The target is the sporulation protein YqfC from Bacillota: MLSIDKNQVMIEHYRELTLVSETRIQVTMKSYRITIDGEQLHVLALGKDEILLEGSVQNLAFAYEK

The starting binder is a nanobody (VHH) of 123 residues: DVQLVESGGGLVQPGGSLRLSCVASGFTFSRYLMGWVRQAPGKGLEWVSYIVRLGSTKYADSVEGRFAISRDNAKNTLYLQMNRLKPEDTAVYYCAKEYVAPGFEDDAYNSIAGQGTQVTVSS

Co-folded model of the target and the binder:
């Protein structure tokens, strides 16, 4: 599940954090990949099942895995 | 200007230990996920470890249980404690303010600004 509130994004039930930069974060879910583009993107907290990140989100893309 | 200065490398025997340091400037160190990557002779970059802003860590399978990443935000310094070193750990080690998953390292490490520090593990 992905939740967005202002400058924070919560991603739950992730499989793997695959890319982290100031302008792009990618997360692999069970059957799809989330790409977050923006500015000043930072991973705030990383737990077993959740990622909390912050920054100015400009675009979200979802790539479905077969 | 972003600057990352790695140090602490050297020549050690298998089984030995080293502690690497990376001093950062030109950005707000405490906000960033920081990590270590390494490059063995004739090979591409390989991700080693990261530590996020609030302290959670992750390690490559090849180093988990032997290496420990830490940070001191007051000193803008990232550390890597390396124990039980093996010949396959021989590489130039760089710190970075990005992360790319294993297998994709060649695509994304644009934030390697330092010269790295050489670690050589040899009998």
């Amino acid at each position: 599940m992905l939740s967005i509130d202002k400058n924070q994004v919560m991603i739950e039930h992730y499989r793997e954090l695959t890319l982290v930069s100031e302008t792009r974060i990618q997360v692999t879910m069970k059957s799809y990949r989330i790409t977050i583009d923006g500015e000043q993107l930072h991973v705030l907290a990383l737990g077993k099942d959740e990622i909390l990140l912050e920054g100015s989100v400009q675009n979200l893309a979802f790539a479905y895995e077969k | 200007d972003v600057q990352l200065v790695e140090s602490g490398g050297g020549l050690v025997q298998p089984g030995g230990s080293l502690r690497l340091s990376c001093v950062a400037s030109g950005f707000t160190f405490s906000r960033y996920l920081m990590g270590w990557v390494r490059q063995a002779p004739g090979k591409g970059l390989e991700w080693v470890s990261y530590i996020v802003r609030l302290g959670s860590t992750k390690y490559a399978d090849s180093v988990e249980g032997r290496f420990a990443i830490s940070r001191d935000n007051a000193k803008n310094t990232l550390y890597l404690q390396m124990n039980r070193l093996k010949p396959e750990d021989t590489a130039v080690y760089y710190c970075a303010k990005e992360y790319v998953a294993p297998g994709f390292e060649d695509d994304a490490y644009n934030s390697i600004a330092g010269q790295g520090t050489q670690v050589t593990v040899s009998s």

Residues are numbered sequentially along each chain, not by an antibody scheme. The site centres on two target strands, E16 to V20 and H42 to L46, which offer hydrophobic side chains and backbone hydrogen-bonding groups, with target E22 in an adjoining loop. The nanobody meets the first strand mainly with its third binding loop (CDR3) and the second with CDR2, while CDR1 reaches target E22 and H42. All structures and binding effects described here come from computation, and none has been measured.

## Step 1: Y32L, S56R, E98G

Binder Y32, in CDR1, hydrogen-bonds to target E22 and rests against H42. Binder S56, in CDR2, hydrogen-bonds to the target L46 backbone, and E98, in CDR3, grazes target V20. With Y32L, S56R and E98G, computed binding goes down sharply. No reliable complex is modelled. Losing the tyrosine hydroxyl may contribute, but the three effects cannot be separated.

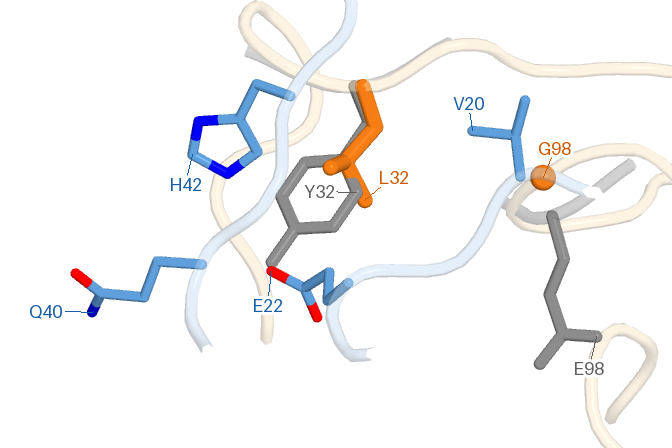
Y32L and E98G near target V20, E22 and H42, with old side chains gray, new ones orange and target residues blue. Only one of the repeated predictions is pictured each time, with dashes for its possible hydrogen bonds; the discussion ignores those that don't recur across predictions.

## Step 2: E98Y, V100A

E98Y enlarges the residue that skims target V20, while V100A shortens one lying against target L19. The variant ranks far lower than the starting design. Its placement is uncertain, so crowding at binder position 98 and lost hydrophobic contact at 100 are only possibilities.

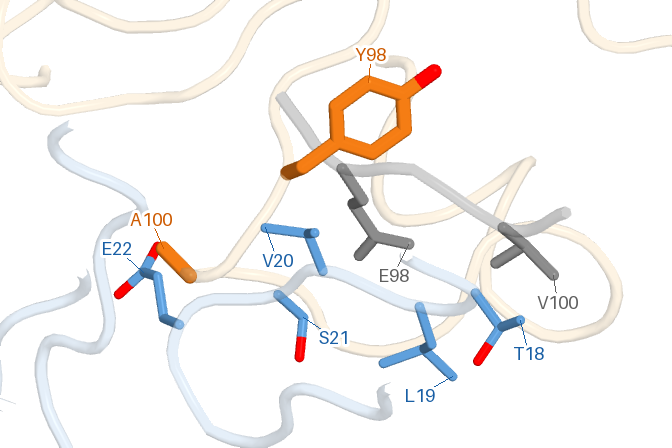
E98Y and V100A, laid onto the earlier pose, beside target T18 to E22.

## Step 3: S56T, Y99R

S56T adds a methyl group beside target L46. Y99R replaces a CDR3 tyrosine that covers target T18 and V20 and pairs with the V20 backbone. The result is predicted to bind much worse, and it finds no dependable pose. A flexible, charged arginine may substitute poorly for a ring on this largely nonpolar patch.

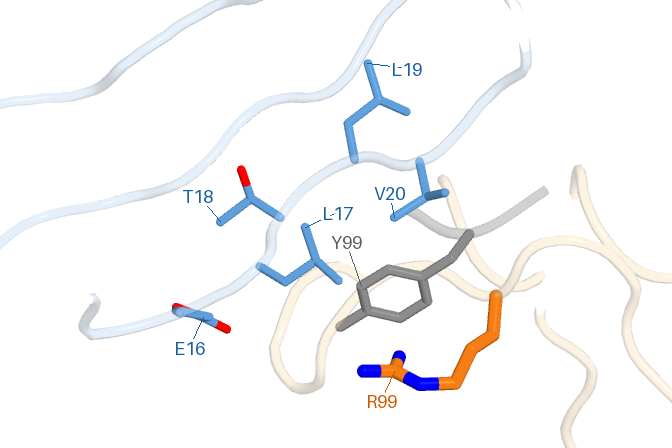
Y99R alongside target E16 to V20.

## Step 4: Y32S, R53Y, A101L

Y32S removes the ring next to target E22 and H42. R53Y replaces a CDR2 arginine that touches target L44 and forms a salt bridge with target E54, and A101L enlarges a residue backbone-paired with target T18. The combination comes out behind in the prediction. Without a trustworthy model of the complex, the cause remains open.

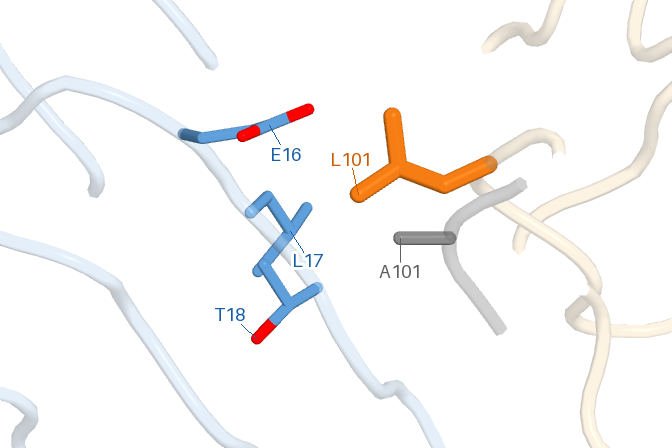
A101L next to target E16, L17 and T18.

## Step 5: L33D, Y50F, S56A

Binder L33 contacts target V20, while binder Y50 and S56 lean on target L46. Together, L33D, Y50F and S56A are computed to be strongly unfavorable, and no clear binding mode emerges. A carboxylate among hydrophobic residues is a plausible liability, although two hydroxyls disappear at the same time.

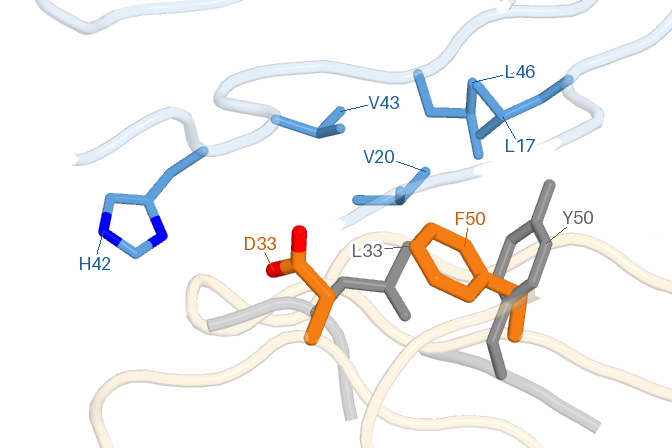
Y50F and L33D among target L17, V20, V43 and L46.

## Step 6: S56D, A101P

S56D alters the serine bonded to the target L46 backbone, and A101P the alanine bonded to the target T18 backbone. Computed binding is essentially unchanged, and the starting design remains the current lead. Binder D56 keeps the serine's interactions. Binder P101, lacking an amide hydrogen, loses the backbone bond and sits against target L19. Added contacts around CDR2 with target L17, V43 and A45 may compensate.

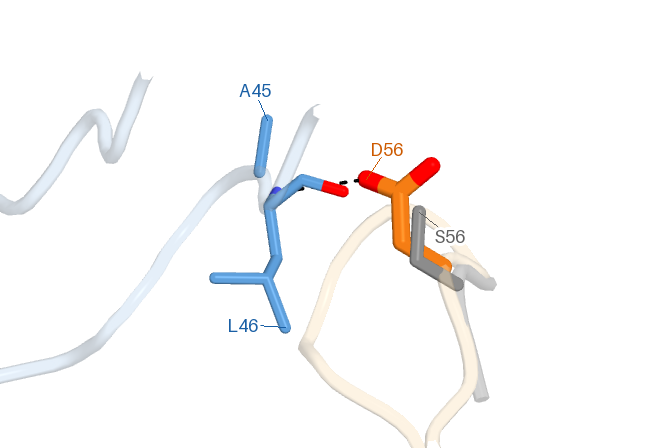
S56D beside target A45 and L46.

## Step 7: F29I, R53V

F29I changes a CDR1 residue with no persistent target contact, and R53V removes the arginine that reaches target L44 and E54. This design ranks higher and becomes the current lead.

Binder V53 nestles against target V43 and L44 and pairs with the V43 backbone. Binder V52, K58 and E98 gain contact with target A45, L46 and V20 respectively, while some other contacts lapse, including the salt bridge from binder K97 to target E22. A compact, strand-favoring valine probably suits this hydrophobic stretch, though F29I may share the credit.

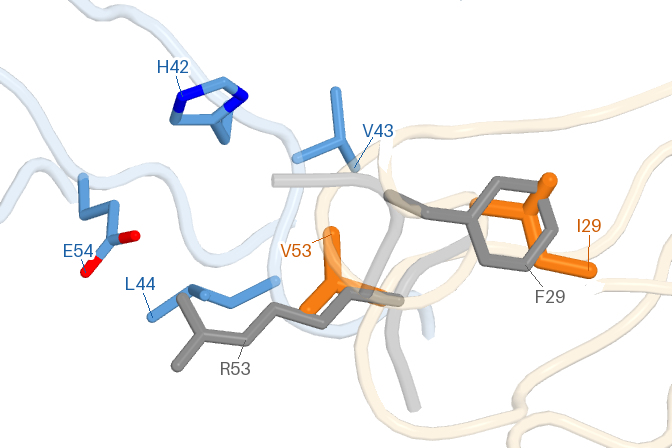
R53V and F29I, with target H42, V43, L44 and E54.

## Step 8: R31Y, Y50W, K58Q

The backbone of binder R31 hydrogen-bonds to target H42, and binder Y50 and K58 both touch target L46. After R31Y, Y50W and K58Q, computed binding goes down. The new residues preserve those contacts, but CDR3 shifts: binder Y99 engages target T18 and V20, binder V100 leaves target L17 and T18, and binder E98 leaves target V20. The cost may therefore be indirect, and the return of the binder K97 salt bridge does not offset it.

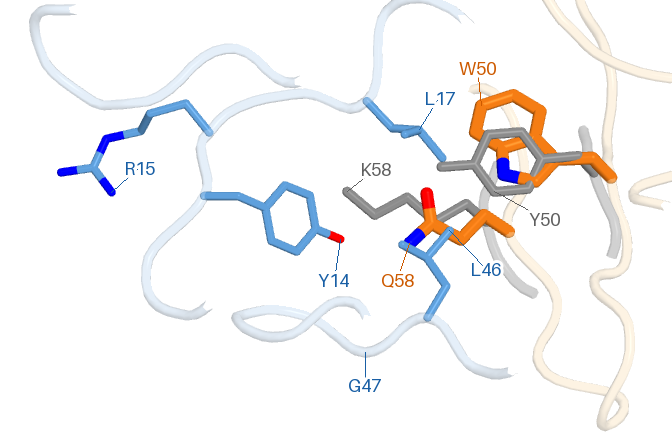
K58Q and Y50W near target Y14, L17 and L46.

## Step 9: V53M, E98I

V53M lengthens the residue fitted against target V43 and L44, and E98I replaces a glutamate now resting on target V20 and S21. The pair falls far behind in the prediction and cannot be placed with confidence. Both new residues are hydrophobic, which suggests that nonpolar character alone is insufficient at one or both positions.

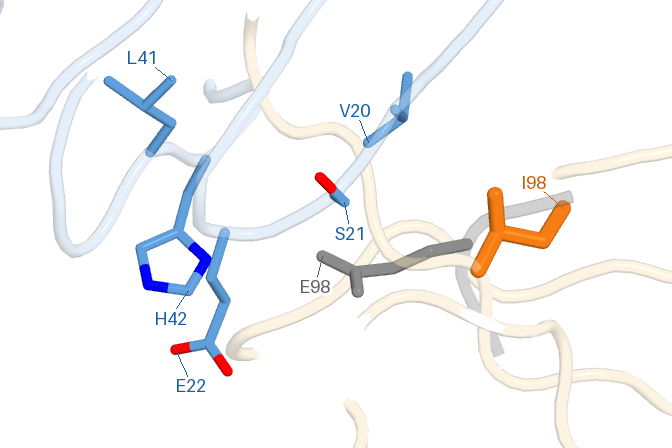
E98I, superposed on the earlier pose, near target V20, S21 and E22.

## Step 10: L33I, Y50H

Binder L33 only brushes target L17 and V20 in the current lead, whereas binder Y50 lies against target L46. With L33I and Y50H, the design is predicted to bind far worse. No convincing complex results. Altered branching at 33 or a smaller, more polar ring at 50 could disturb the hydrophobic fit.

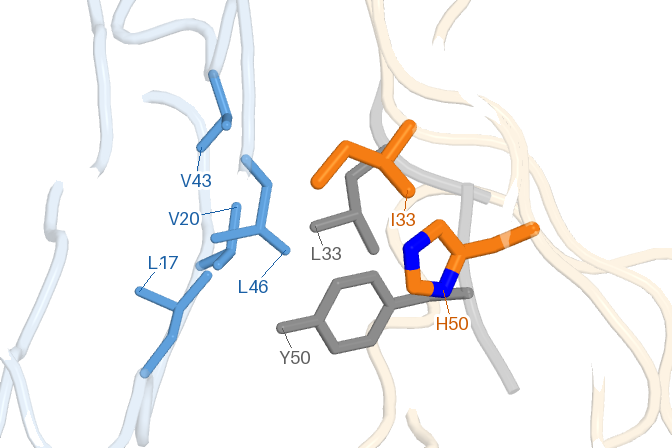
L33I and Y50H with target L17, V20, V43 and L46.

## Step 11: L33W, V100F

L33W enlarges the same lightly engaged leucine, and V100F puts a ring in place of a valine spanning target L17 to V20. The variant ranks much lower. Its pose is unresolved, but too little room for the aromatic side chains is a reasonable guess.

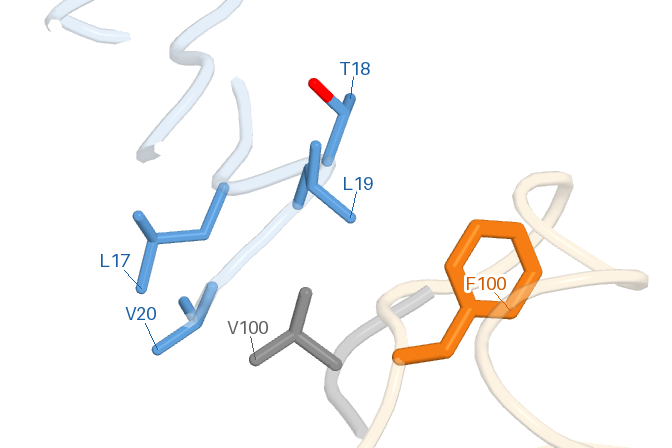
V100F, laid onto the earlier pose, against target L17 to V20.

## Step 12: S56T, A101G

S56T branches the serine bonded to target L46, while A101G deletes a methyl group at a position touching target T18. Computed binding goes down steeply. Binder T56 retains the serine's contacts, and binder G101 pairs with the target T18 backbone. However, binder V100 loses target L17, T18 and V20 as binder Y99 takes them up. Glycine's flexibility may permit this rearrangement, though threonine is not ruled out.

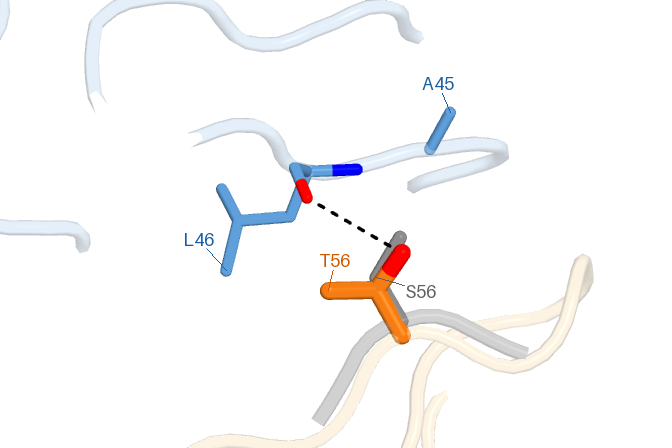
S56T next to target A45 and L46.

## Step 13: R31K, S56R

R31K conserves the charge of a residue whose backbone bonds to target H42, and S56R replaces the small side chain on target L46. These substitutions are computed to be highly unfavorable. Both hydrogen bonds survive, but binder R56 no longer packs against target L46. Arginine may be too long here, although this modest contact change hardly explains so large a drop.

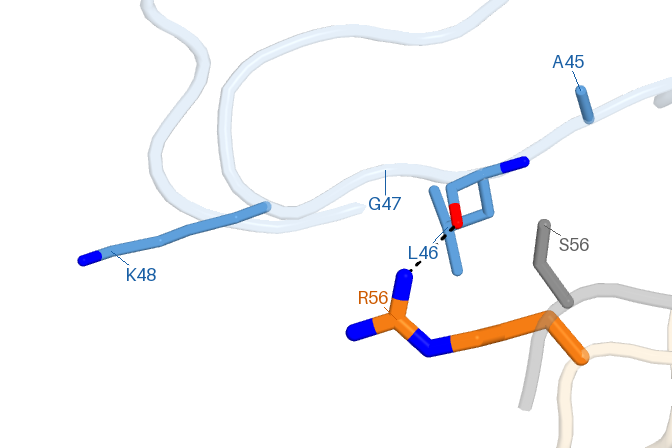
S56R alongside target A45 to K48.

## Step 14: S56A, A101P, E105P

S56A removes the hydroxyl bonded to the target L46 backbone. In CDR3, A101P replaces the alanine on target T18, and E105P a glutamate with no lasting target contact. The design comes out ahead in the prediction and becomes the current lead.

Binder A56 still rests on target L46, so the hydrogen bond appears dispensable. Binder P101 only skims target E16 to T18, and binder P105 makes no steady contact. The contacts do not explain the gain, but the prolines may stiffen CDR3 in a useful shape.

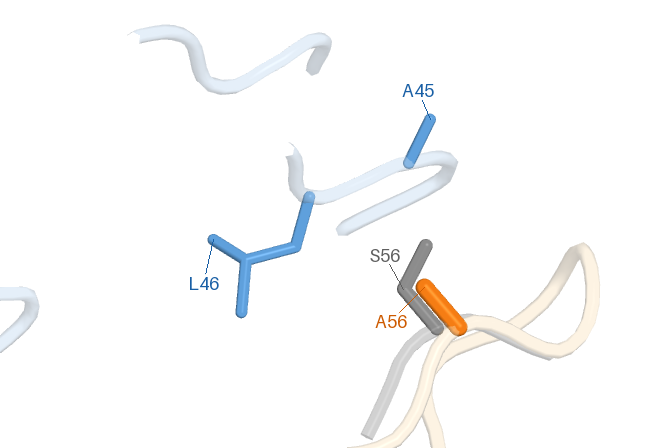
S56A beside target A45 and L46.

## Step 15: R31T, V100R, P101Y

R31T alters the residue bonded to target H42, V100R the valine covering target L17 to V20, and P101Y the proline grazing that strand. The variant is predicted to bind much worse. Binder T31 keeps its backbone bond and binder Y101 pairs with target T18, but binder R100 retains only target L19. As in steps 8 and 12, reduced coverage by position 100 is a likely cost.

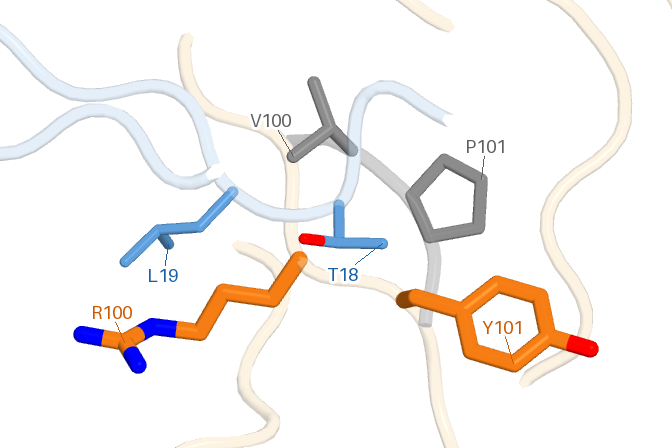
V100R and P101Y at target T18 and L19, with the old binder laid onto the new pose.

## Step 16: L33F, E98L

Binder L33 now contacts target V43, and binder E98 lies on target V20 and S21. With L33F and E98L, the design ranks far lower and has no well-defined pose. Extra bulk at 33 or loss of the glutamate's shape and polarity could be responsible.

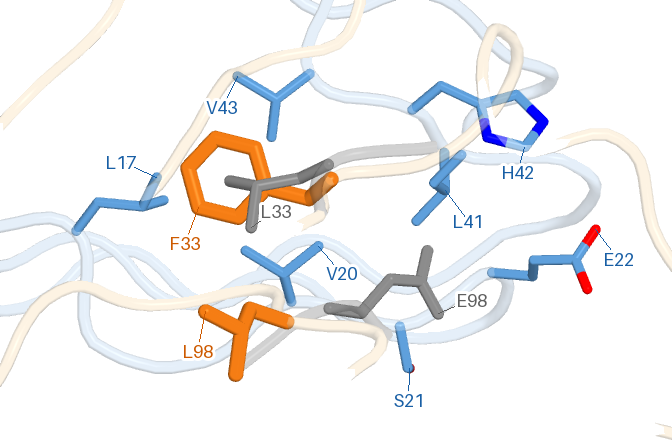
L33F and E98L, superposed on the earlier pose, near target V20, S21 and V43.

## Step 17: L54W, P102Y

L54W enlarges a CDR2 leucine that touches target L44 and pairs with its backbone. P102Y replaces a CDR3 proline lying against target E16. Computed binding goes down by a wide margin, leaving no reliable complex. Tryptophan may obstruct the backbone pairing, or losing proline may loosen the loop.

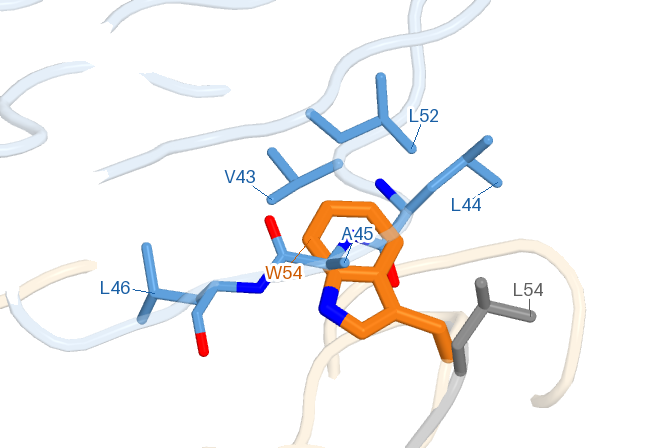
L54W, laid onto the earlier pose, with target V43 to L46 and L52.

## Step 18: G103K, Y109H

G103K and Y109H change two CDR3 residues that have no consistent contact with the target. The pair is computed to be favorable and is carried forward. Binder K103 forms a salt bridge with target E16 and lies along target T18, while binder H109 hydrogen-bonds to the target V20 backbone. Binder D106 also gains a salt bridge with target R33. These polar contacts probably extend the interface, though neither substitution is tested alone.

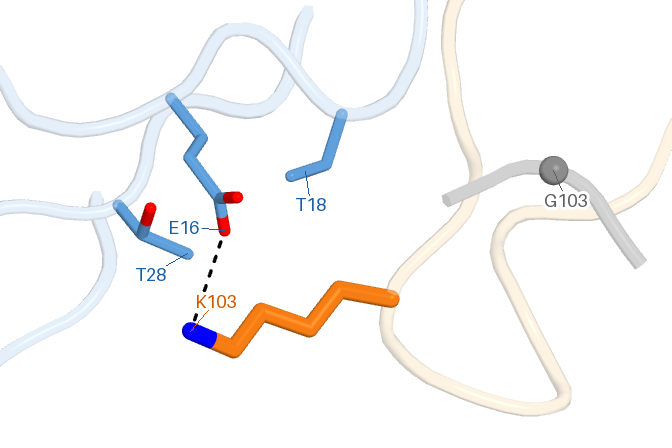
G103K near target E16, T18 and T28, with the old binder laid onto the new pose.

## The resulting interface

The best design overall carries F29I, R53V, S56A, A101P, G103K, E105P and Y109H: DVQLVESGGGLVQPGGSLRLSCVASGFTISRYLMGWVRQAPGKGLEWVSYIVVLGATKYADSVEGRFAISRDNAKNTLYLQMNRLKPEDTAVYYCAKEYVPPKFPDDAHNSIAGQGTQVTVSS

It ranks far higher than the starting design, and its interface is predicted with confidence.

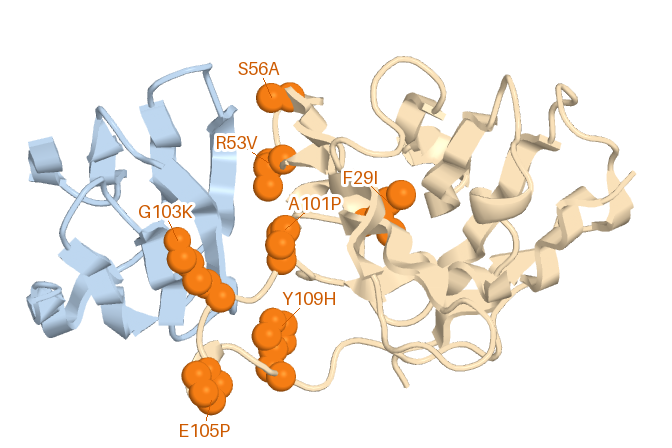
The whole final complex, with the target pale blue, the binder pale orange and side chains that differ from the start as orange spheres.

The predictions favor compact hydrophobic residues on both target strands. Binder V52, V53 and L54 cover target V43 to L46, with backbone pairing from positions 53 and 54, while binder Y50, K58 and a small residue at 56 surround target L46. On the other strand, binder V100 spans target L17 to V20, and binder E98 rests on target V20 and S21. In CDR1, Y32 meets target E22 and H42, and L33 meets target V43.

Around this core, the predictions favor a proline-rich CDR3 with complementary polar groups: binder K103 for target E16, binder D106 and D107 for target R33, and binder H109 for the target V20 backbone. Because substitutions always come in groups, individual warnings are tentative. The predictions nonetheless argue against replacing binder Y32, L33, Y50, E98 or V100, against arginine or threonine at 56, and against large aromatic side chains at 53 and 54.